The target is a DUF1885 family protein from Bacillales, possibly a single domain of it.

Target sequence: MVITTTDGGGVFDMSQSAFIYFAPTSAVSSLSPEELKEKLLYYLDQLTKTAQQLNWDYADAGFPYTIETKQEAKDQWFYLKGTNFLYKHIVFGVGREQADGEDRSFVQIVLPDDCTPGDKSKGNEFGKFLARHLKAQLKLFNGRTMHFQPRK

Starting binder sequence: QEDLEFTEEEQDEIMGYIMEVRFDLEADDDGSPTAEEYYEALKEKFKDNPYKQRLFRSFLNFLRRENQ

In silico complex, binder last:
Amino acid sequence: MVITTTDGGGVFDMSQSAFIYFAPTSAVSSLSPEELKEKLLYYLDQLTKTAQQLNWDYADAGFPYTIETKQEAKDQWFYLKGTNFLYKHIVFGVGREQADGEDRSFVQIVLPDDCTPGDKSKGNEFGKFLARHLKAQLKLFNGRTMHFQPRK
Amino acid sequence: QEDLEFTEEEQDEIMGYIMEVRFDLEADDDGSPTAEEYYEALKEKFKDNPYKQRLFRSFLNFLRRENQ
């Protein structure tokens, strides 16, 4: 399922979404929303350790969000809610699609219409981490593609 | 005062690049790069981007002051 926003202007622009597509050579074939939350928390843990290693007082800025779930998400998506005014919302969802006669699973990262420059920066950061960590293909918010899957 | 202040937004940006390097080098809990290894990798990674070079230099100066 692809998460779409239909409020705020009535036109969904795919440049507001980034996608992580899983391939046969990726580390996993799919990712549940709970597994996705666990990957984000792993990233935060590694970031915290890196800041400590550098003796850098990098307070809560590394993950300036709380992870929120709504009943209407039906275990298909969750969102990050900013903890200060520099960060508002990022939505994470999972789905499947048909591509060239085969199913492939994906993660979708959505920047809502009210997102901040901080949200866009963090969305890019999280997308690159997830795609690299899971050895997947990343389609960035600007439409460019990065490939982290191994060639076999 | 761009030389005297290192904003939260700039810190977030640089930490993002450091994390990219950390995962590029396949570091984990047991084998993390040193600050100098981060510096050299970022310098090479962004050698053709003057803005990122200046941002990283500002960050290194910031770290030096914090550790004195």

All structures and effects on binding described here are computed, and none has been tested by experiment.

The first mutant takes the starting binder as its template and carries Asp24Val and Thr34His. Asp24, in helix 1, forms a salt bridge with target Arg132, while Thr34, in a loop, grazes target Gln53. The pair is predicted to destabilize the complex strongly, and no reliable binding mode emerges. Valine cannot pair with arginine, which may contribute.

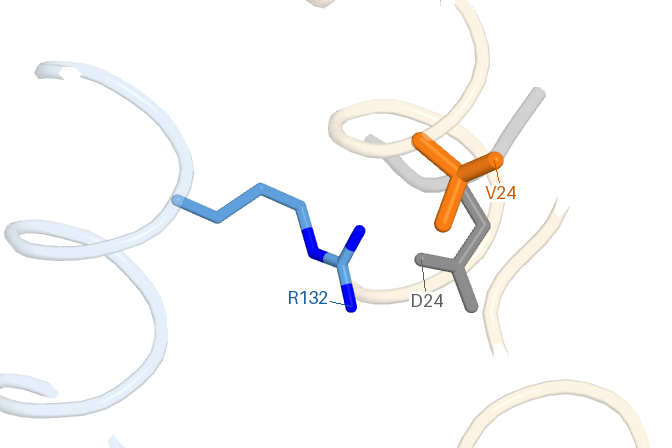
Asp24Val beside target Arg132, with the old side chain gray, the new one orange and target residues blue, as in all close-ups. Here and below, any dashes link polar atoms that lie close in one sampled model; some don't hold up in repeat predictions, and the text doesn't count them.

Phe59Lys and Asn67Asp alter helix 3, where Phe59 packs against target Trp56 and Asn67 hydrogen-bonds to target Asn55. A large destabilization is predicted, with no dependable placement of the binder. Lysine is probably a poor substitute for a ring in this hydrophobic contact.

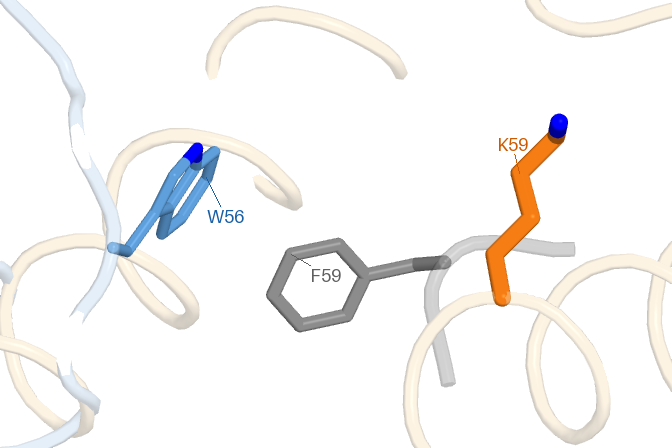
Phe59Lys with target Trp56.

Leu4Asp and Ser32Glu affect loops: Leu4 has no persistent target contact, and Ser32 only brushes target Gln53. This mutant is predicted to stabilize the complex and becomes the template. Asp4 stays off the interface, while the longer Glu32 hydrogen-bonds to Gln53. Binder Tyr38 also engages Gln53, and binder Tyr39 meets target Leu54. These gains may outweigh the hydrogen bonds lost by binder Pro33 and Asn67.

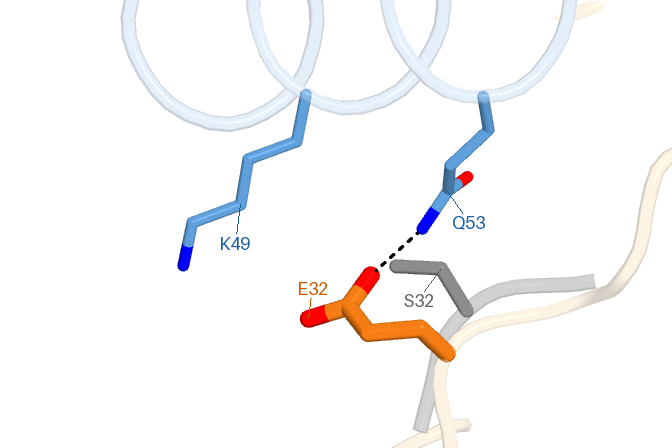
Ser32Glu with target Lys49 and Gln53.

The next mutant combines Glu5Ser, Glu20Asp, Glu32Pro and Phe59Tyr. Glu5 lies away from the target, Glu20 skims target Arg132, Glu32 bonds to target Gln53, and Phe59 rests on target Trp56. The model predicts a far less stable complex. Asp20 gains a salt bridge with Arg132, but Pro32 loses the side-chain bond, Tyr59 moves to target Leu54, and binder Tyr38 releases target Thr50 and Gln53. The new ion pair apparently cannot compensate.

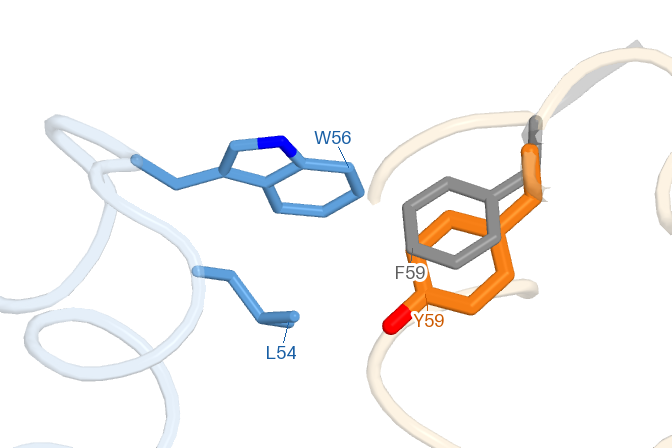
Phe59Tyr with target Leu54 and Trp56.

Asp3Leu, Ala35Gly and Tyr39Phe replace a loop residue without target contacts and two helix 2 residues: Ala35 lightly touches target Gln53 and Leu54, and Tyr39 packs on Leu54. Together they are predicted to destabilize the complex. Phe39 retains the packing, and the contacts change too little to explain the result.

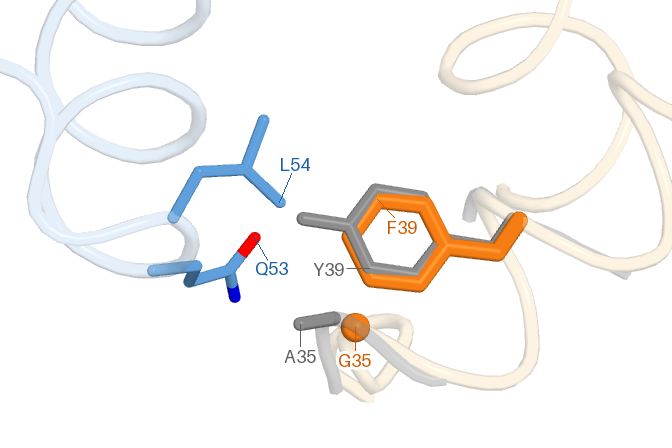
Tyr39Phe and Ala35Gly with target Gln53 and Leu54.

Glu20Arg, Arg22Tyr and Tyr38Phe come next. Glu20 lies at the edge of target Arg132. Arg22, in helix 1, hydrogen-bonds to target Gln46, Thr50 and Gln53, and Tyr38, in helix 2, bonds to the latter two. Predicted stability falls steeply, and the binder finds no clear position. Tyrosine probably cannot reproduce the multiple bonds of arginine, and Arg20 may be repelled by Arg132.

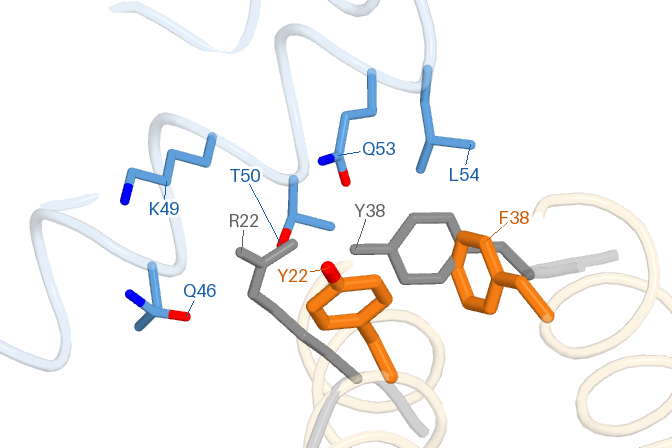
Arg22Tyr and Tyr38Phe with target Gln46, Thr50 and Gln53.

Arg22Asn, Glu32Gln and Phe62Glu change two hydrogen-bonding partners of target Gln53 and a helix 3 ring that lies against target Trp56. The complex is predicted to be strongly destabilized. The binder shifts, Asn22 keeps only the Thr50 bond of its original three while adding a backbone bond with target Tyr42, and Glu62 leaves Trp56. A shorter reach at 22 and lost aromatic packing at 62 are both plausible causes.

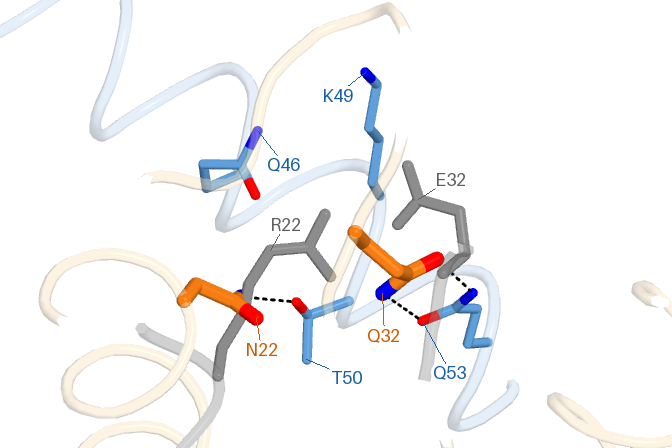
Arg22Asn and Glu32Gln with target Gln46, Lys49, Thr50 and Gln53.

In the mutant with Ile18Glu, Met19Leu and Tyr38Asn, all three original residues pack on the target: Ile18 on Leu54, Met19 on Tyr43, Gln46, Leu47 and Thr50, and Tyr38 on Thr50, Gln53 and Leu54. The prediction is a severe loss of stability, without a credible binding mode. A carboxylate likely suits Leu54 poorly, and branched leucine may not fit where flexible methionine does.

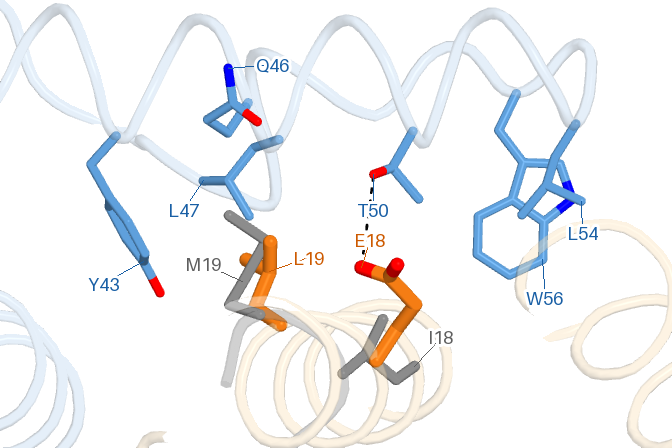
Met19Leu and Ile18Glu with target Tyr43, Leu47, Thr50 and Leu54.

Asp12Phe, Met15Leu and Arg22Gln all fall in helix 1. Asp12 hydrogen-bonds to target Tyr58, Met15 nestles among target Leu47, Trp56 and Tyr58, and Arg22 holds its polar network. These replacements are predicted to destabilize the complex greatly, leaving the binder's placement uncertain. Phenylalanine offers no side-chain hydrogen bond, though any of the three could be responsible.

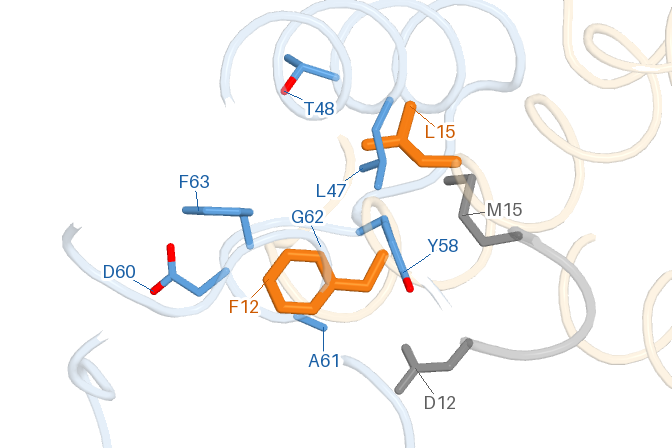
Asp12Phe and Met15Leu with target Leu47, Tyr58 and Ala61.

Gln11Met, Met19Glu, Arg22Tyr and Tyr38Leu are introduced together. Gln11 bonds to target Trp56, Met19 lies against target Tyr43 and Leu47, and Arg22 and Tyr38 share target Thr50 and Gln53. A much less stable complex is expected, and no arrangement is modeled reliably. Placing a charge in the largely nonpolar site of Met19 probably compounds the loss of Arg22.

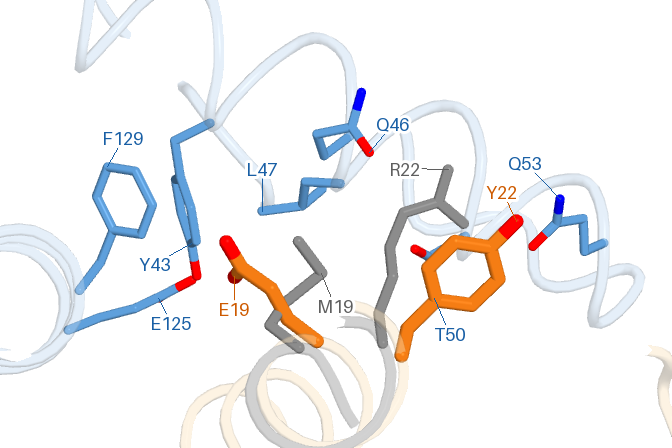
Arg22Tyr and Met19Glu with target Tyr43, Gln46, Leu47, Thr50 and Gln53.

Glu8Phe, Gln11Leu, Asp12Tyr and Met19His run along helix 1. Glu8 grazes target Ala61, Leu86 and Tyr87, Gln11 and Asp12 bond to target Trp56 and Tyr58, respectively, and Met19 packs around target Leu47. The set is predicted to destabilize the complex substantially. The binder moves, with Phe8 and Tyr12 packing on target Leu86 and its neighbors and His19 bonding to target Tyr58 and Glu125. These contacts seem to cost established ones, since binder Met15 leaves Leu47 and binder Phe23 leaves target Gln46.

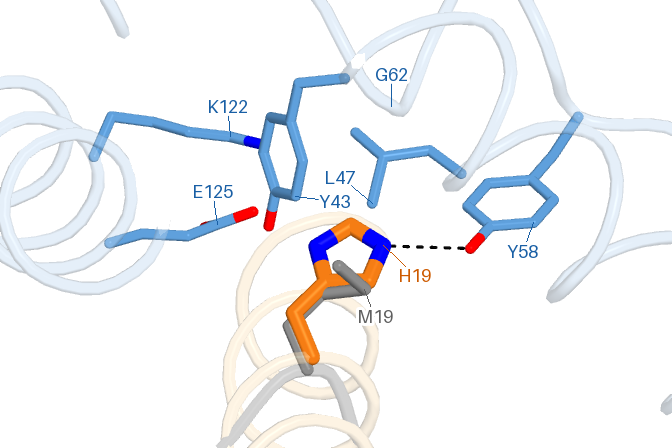
Met19His with target Tyr43, Leu47, Tyr58 and Glu125.

Another mutant joins Glu8Phe with Arg22Ser, Glu32Tyr and Phe59Met. Glu8 is peripheral, Arg22 and Glu32 bond to target Gln53, and Phe59 contacts target Trp56. Computed stability drops sharply, with no well-defined binding mode. Serine is probably too short to replace Arg22, and methionine may cover Trp56 less well than a ring.

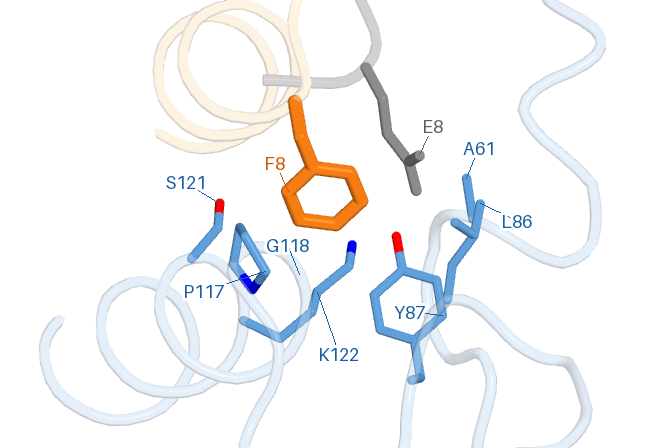
Glu8Phe with target Ala61, Leu86 and Tyr87.

Gln11Lys, Asp12Glu, Glu26Met and Tyr38Met follow. Gln11 and Asp12 bond to target Trp56 and Tyr58, respectively, Glu26 has no lasting contact, and Tyr38 bonds to target Thr50 and Gln53. The combination is predicted to stabilize the complex and is adopted as the template. Glu12 reaches target Tyr87, Ser121 and Lys122 and makes a backbone bond with Tyr58, although it approaches the like-charged target Glu125. Met26 packs on target Gln46, Lys11 on Trp56 and Met38 on Thr50. The wider contacts may explain the gain, and the hydrogen bonds of Gln11 and Tyr38 appear dispensable.

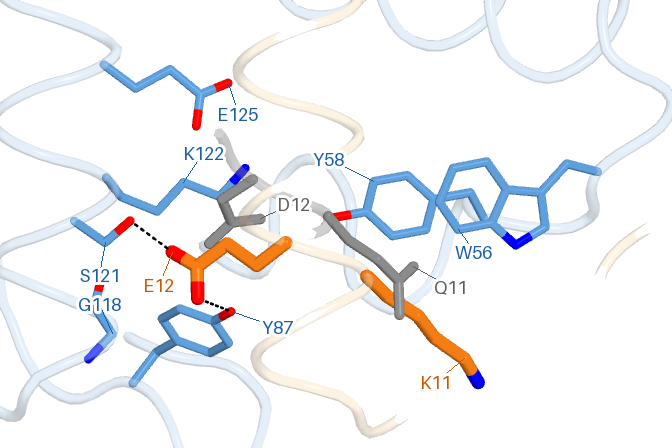
Asp12Glu and Gln11Lys with target Trp56, Tyr58, Tyr87, Ser121 and Lys122.

Thr7Ser, at a loop position clear of the target, accompanies Ala35Gly and Tyr39Phe, whose original residues border target Leu54. Predicted stability is essentially unchanged. Phe39 still packs on Leu54, although binder Ile18 loses that contact. The earlier penalty seen with Gly35 and Phe39 may therefore reflect Asp3Leu or the different template.

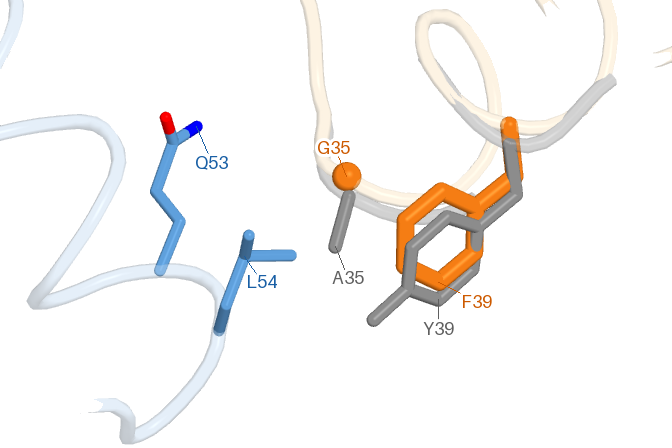
Tyr39Phe and Ala35Gly with target Gln53 and Leu54.

Glu12Gln, Ile18Leu and Glu32Ile are then combined. Glu12 bonds to target Tyr87 and Ser121 near Glu125, Ile18 packs on target Leu54, and Glu32 now forms a salt bridge with target Lys49. Stabilization of the complex is predicted, making this mutant the template. Gln12 hydrogen-bonds to target Tyr58, Tyr87, Lys122 and the Ala61 backbone, and binder Glu8 also engages Tyr58. Leu18 keeps Leu54, while Ile32 gives up the salt bridge. A neutral amide at 12 plausibly helps by both donating and accepting hydrogen bonds without repelling Glu125.

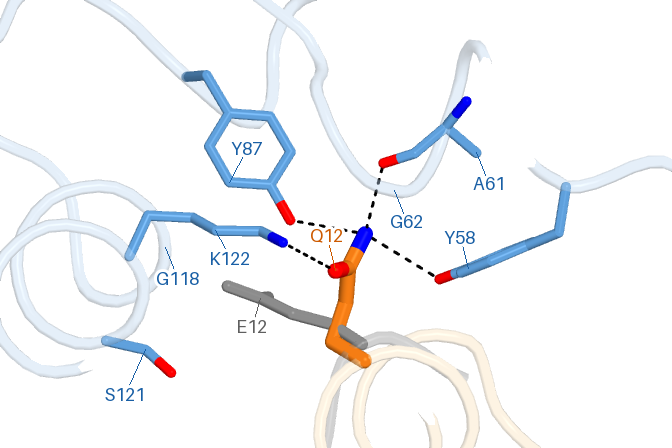
Glu12Gln with target Tyr58, Ala61, Tyr87 and Lys122.

Arg22Ile and Asp24Pro replace the residue bonded to target Gln46, Thr50 and Gln53 and the one paired with target Arg132. They are predicted to destabilize the complex heavily. Ile22 makes no sustained contact, and Pro24 merely packs on Arg132. Both polar anchors are lost, and proline may also distort helix 1.

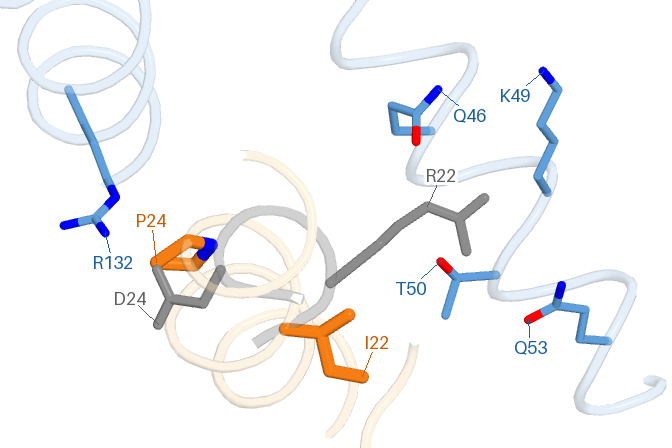
Arg22Ile and Asp24Pro with target Gln46, Thr50, Gln53 and Arg132.

In the mutant with Lys11Gln, Gln12His and Ile32Ser, the original Lys11 packs on target Trp56 and Tyr58, Gln12 makes its several hydrogen bonds, and Ile32 brushes target Gln53. A less stable complex is predicted. Gln11 restores a bond to Trp56, but His12 retains only Tyr58, which binder Glu8 releases. The reduced network is a likely cause.

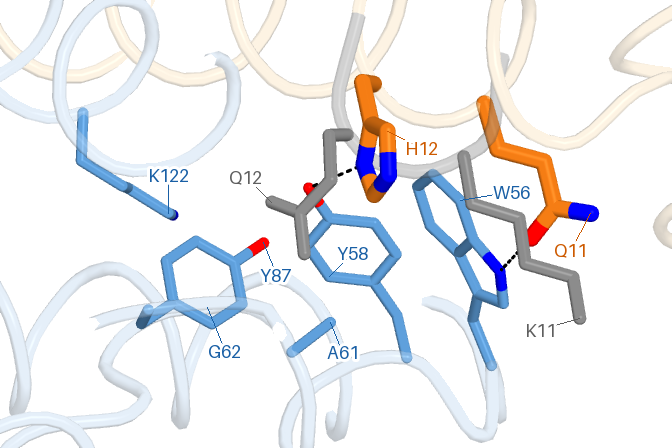
Gln12His and Lys11Gln with target Trp56, Tyr58, Tyr87 and Lys122.

Lys11Arg, Met19Gly, Pro33Lys and Ala35Glu span two helices and the loop between them. Lys11 lies on target Trp56 and Tyr58, Met19 on target Tyr43, Gln46 and Leu47, Pro33 makes a backbone bond with target Gln53, and Ala35 is marginal. The replacements are predicted to cause a major destabilization. Arg11 keeps only Tyr58, Lys33 detaches, and Gly19 scarcely reaches the target, probably leaving a cavity.

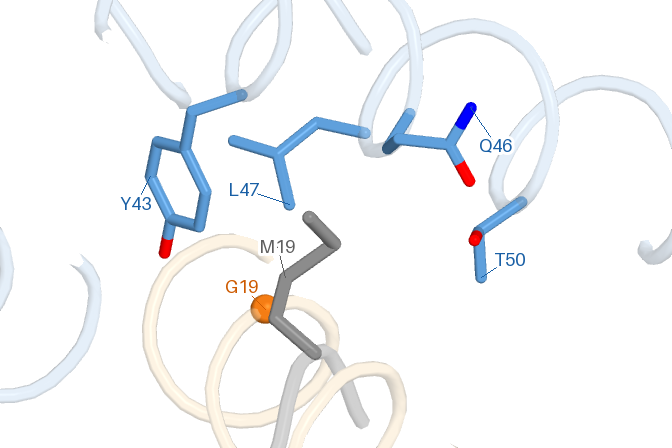
Met19Gly with target Tyr43, Gln46, Leu47 and Thr50.

The best design is the template carrying Leu4Asp, Gln11Lys, Asp12Gln, Ile18Leu, Glu26Met, Ser32Ile and Tyr38Met. Its interface is modeled with confidence, and its complex is predicted to be far more stable than the starting one.

Final binder sequence: QEDDEFTEEEKQEIMGYLMEVRFDLMADDDGIPTAEEMYEALKEKFKDNPYKQRLFRSFLNFLRRENQ

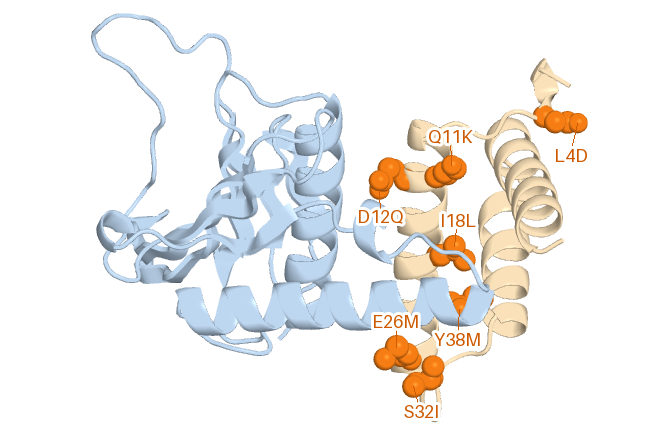
The final complex, with the target pale blue, the binder pale orange and side chains that differ from the start as orange spheres.

The predictions favor a binder that covers target Tyr43, Leu47, Leu54, Trp56 and Tyr58 with hydrophobic side chains: methionine at binder positions 15 and 19, leucine or isoleucine at 18, and phenylalanine at 23, 59 and 62. Around this core they favor Arg22 for target Gln46, Thr50 and Gln53, Asp24 for target Arg132, and a neutral glutamine at 12 for target Tyr58, Tyr87 and Lys122. Binder positions 11, 32 and 38 accept more than one kind of side chain. Because replacements are always tested in groups, these preferences are inferences. The predictions argue against charges or cavities in the core, aromatic residues at 12, and replacing Met19, Arg22, Asp24 or Phe59, since every mutant that changes one of these four is computed to be far less stable.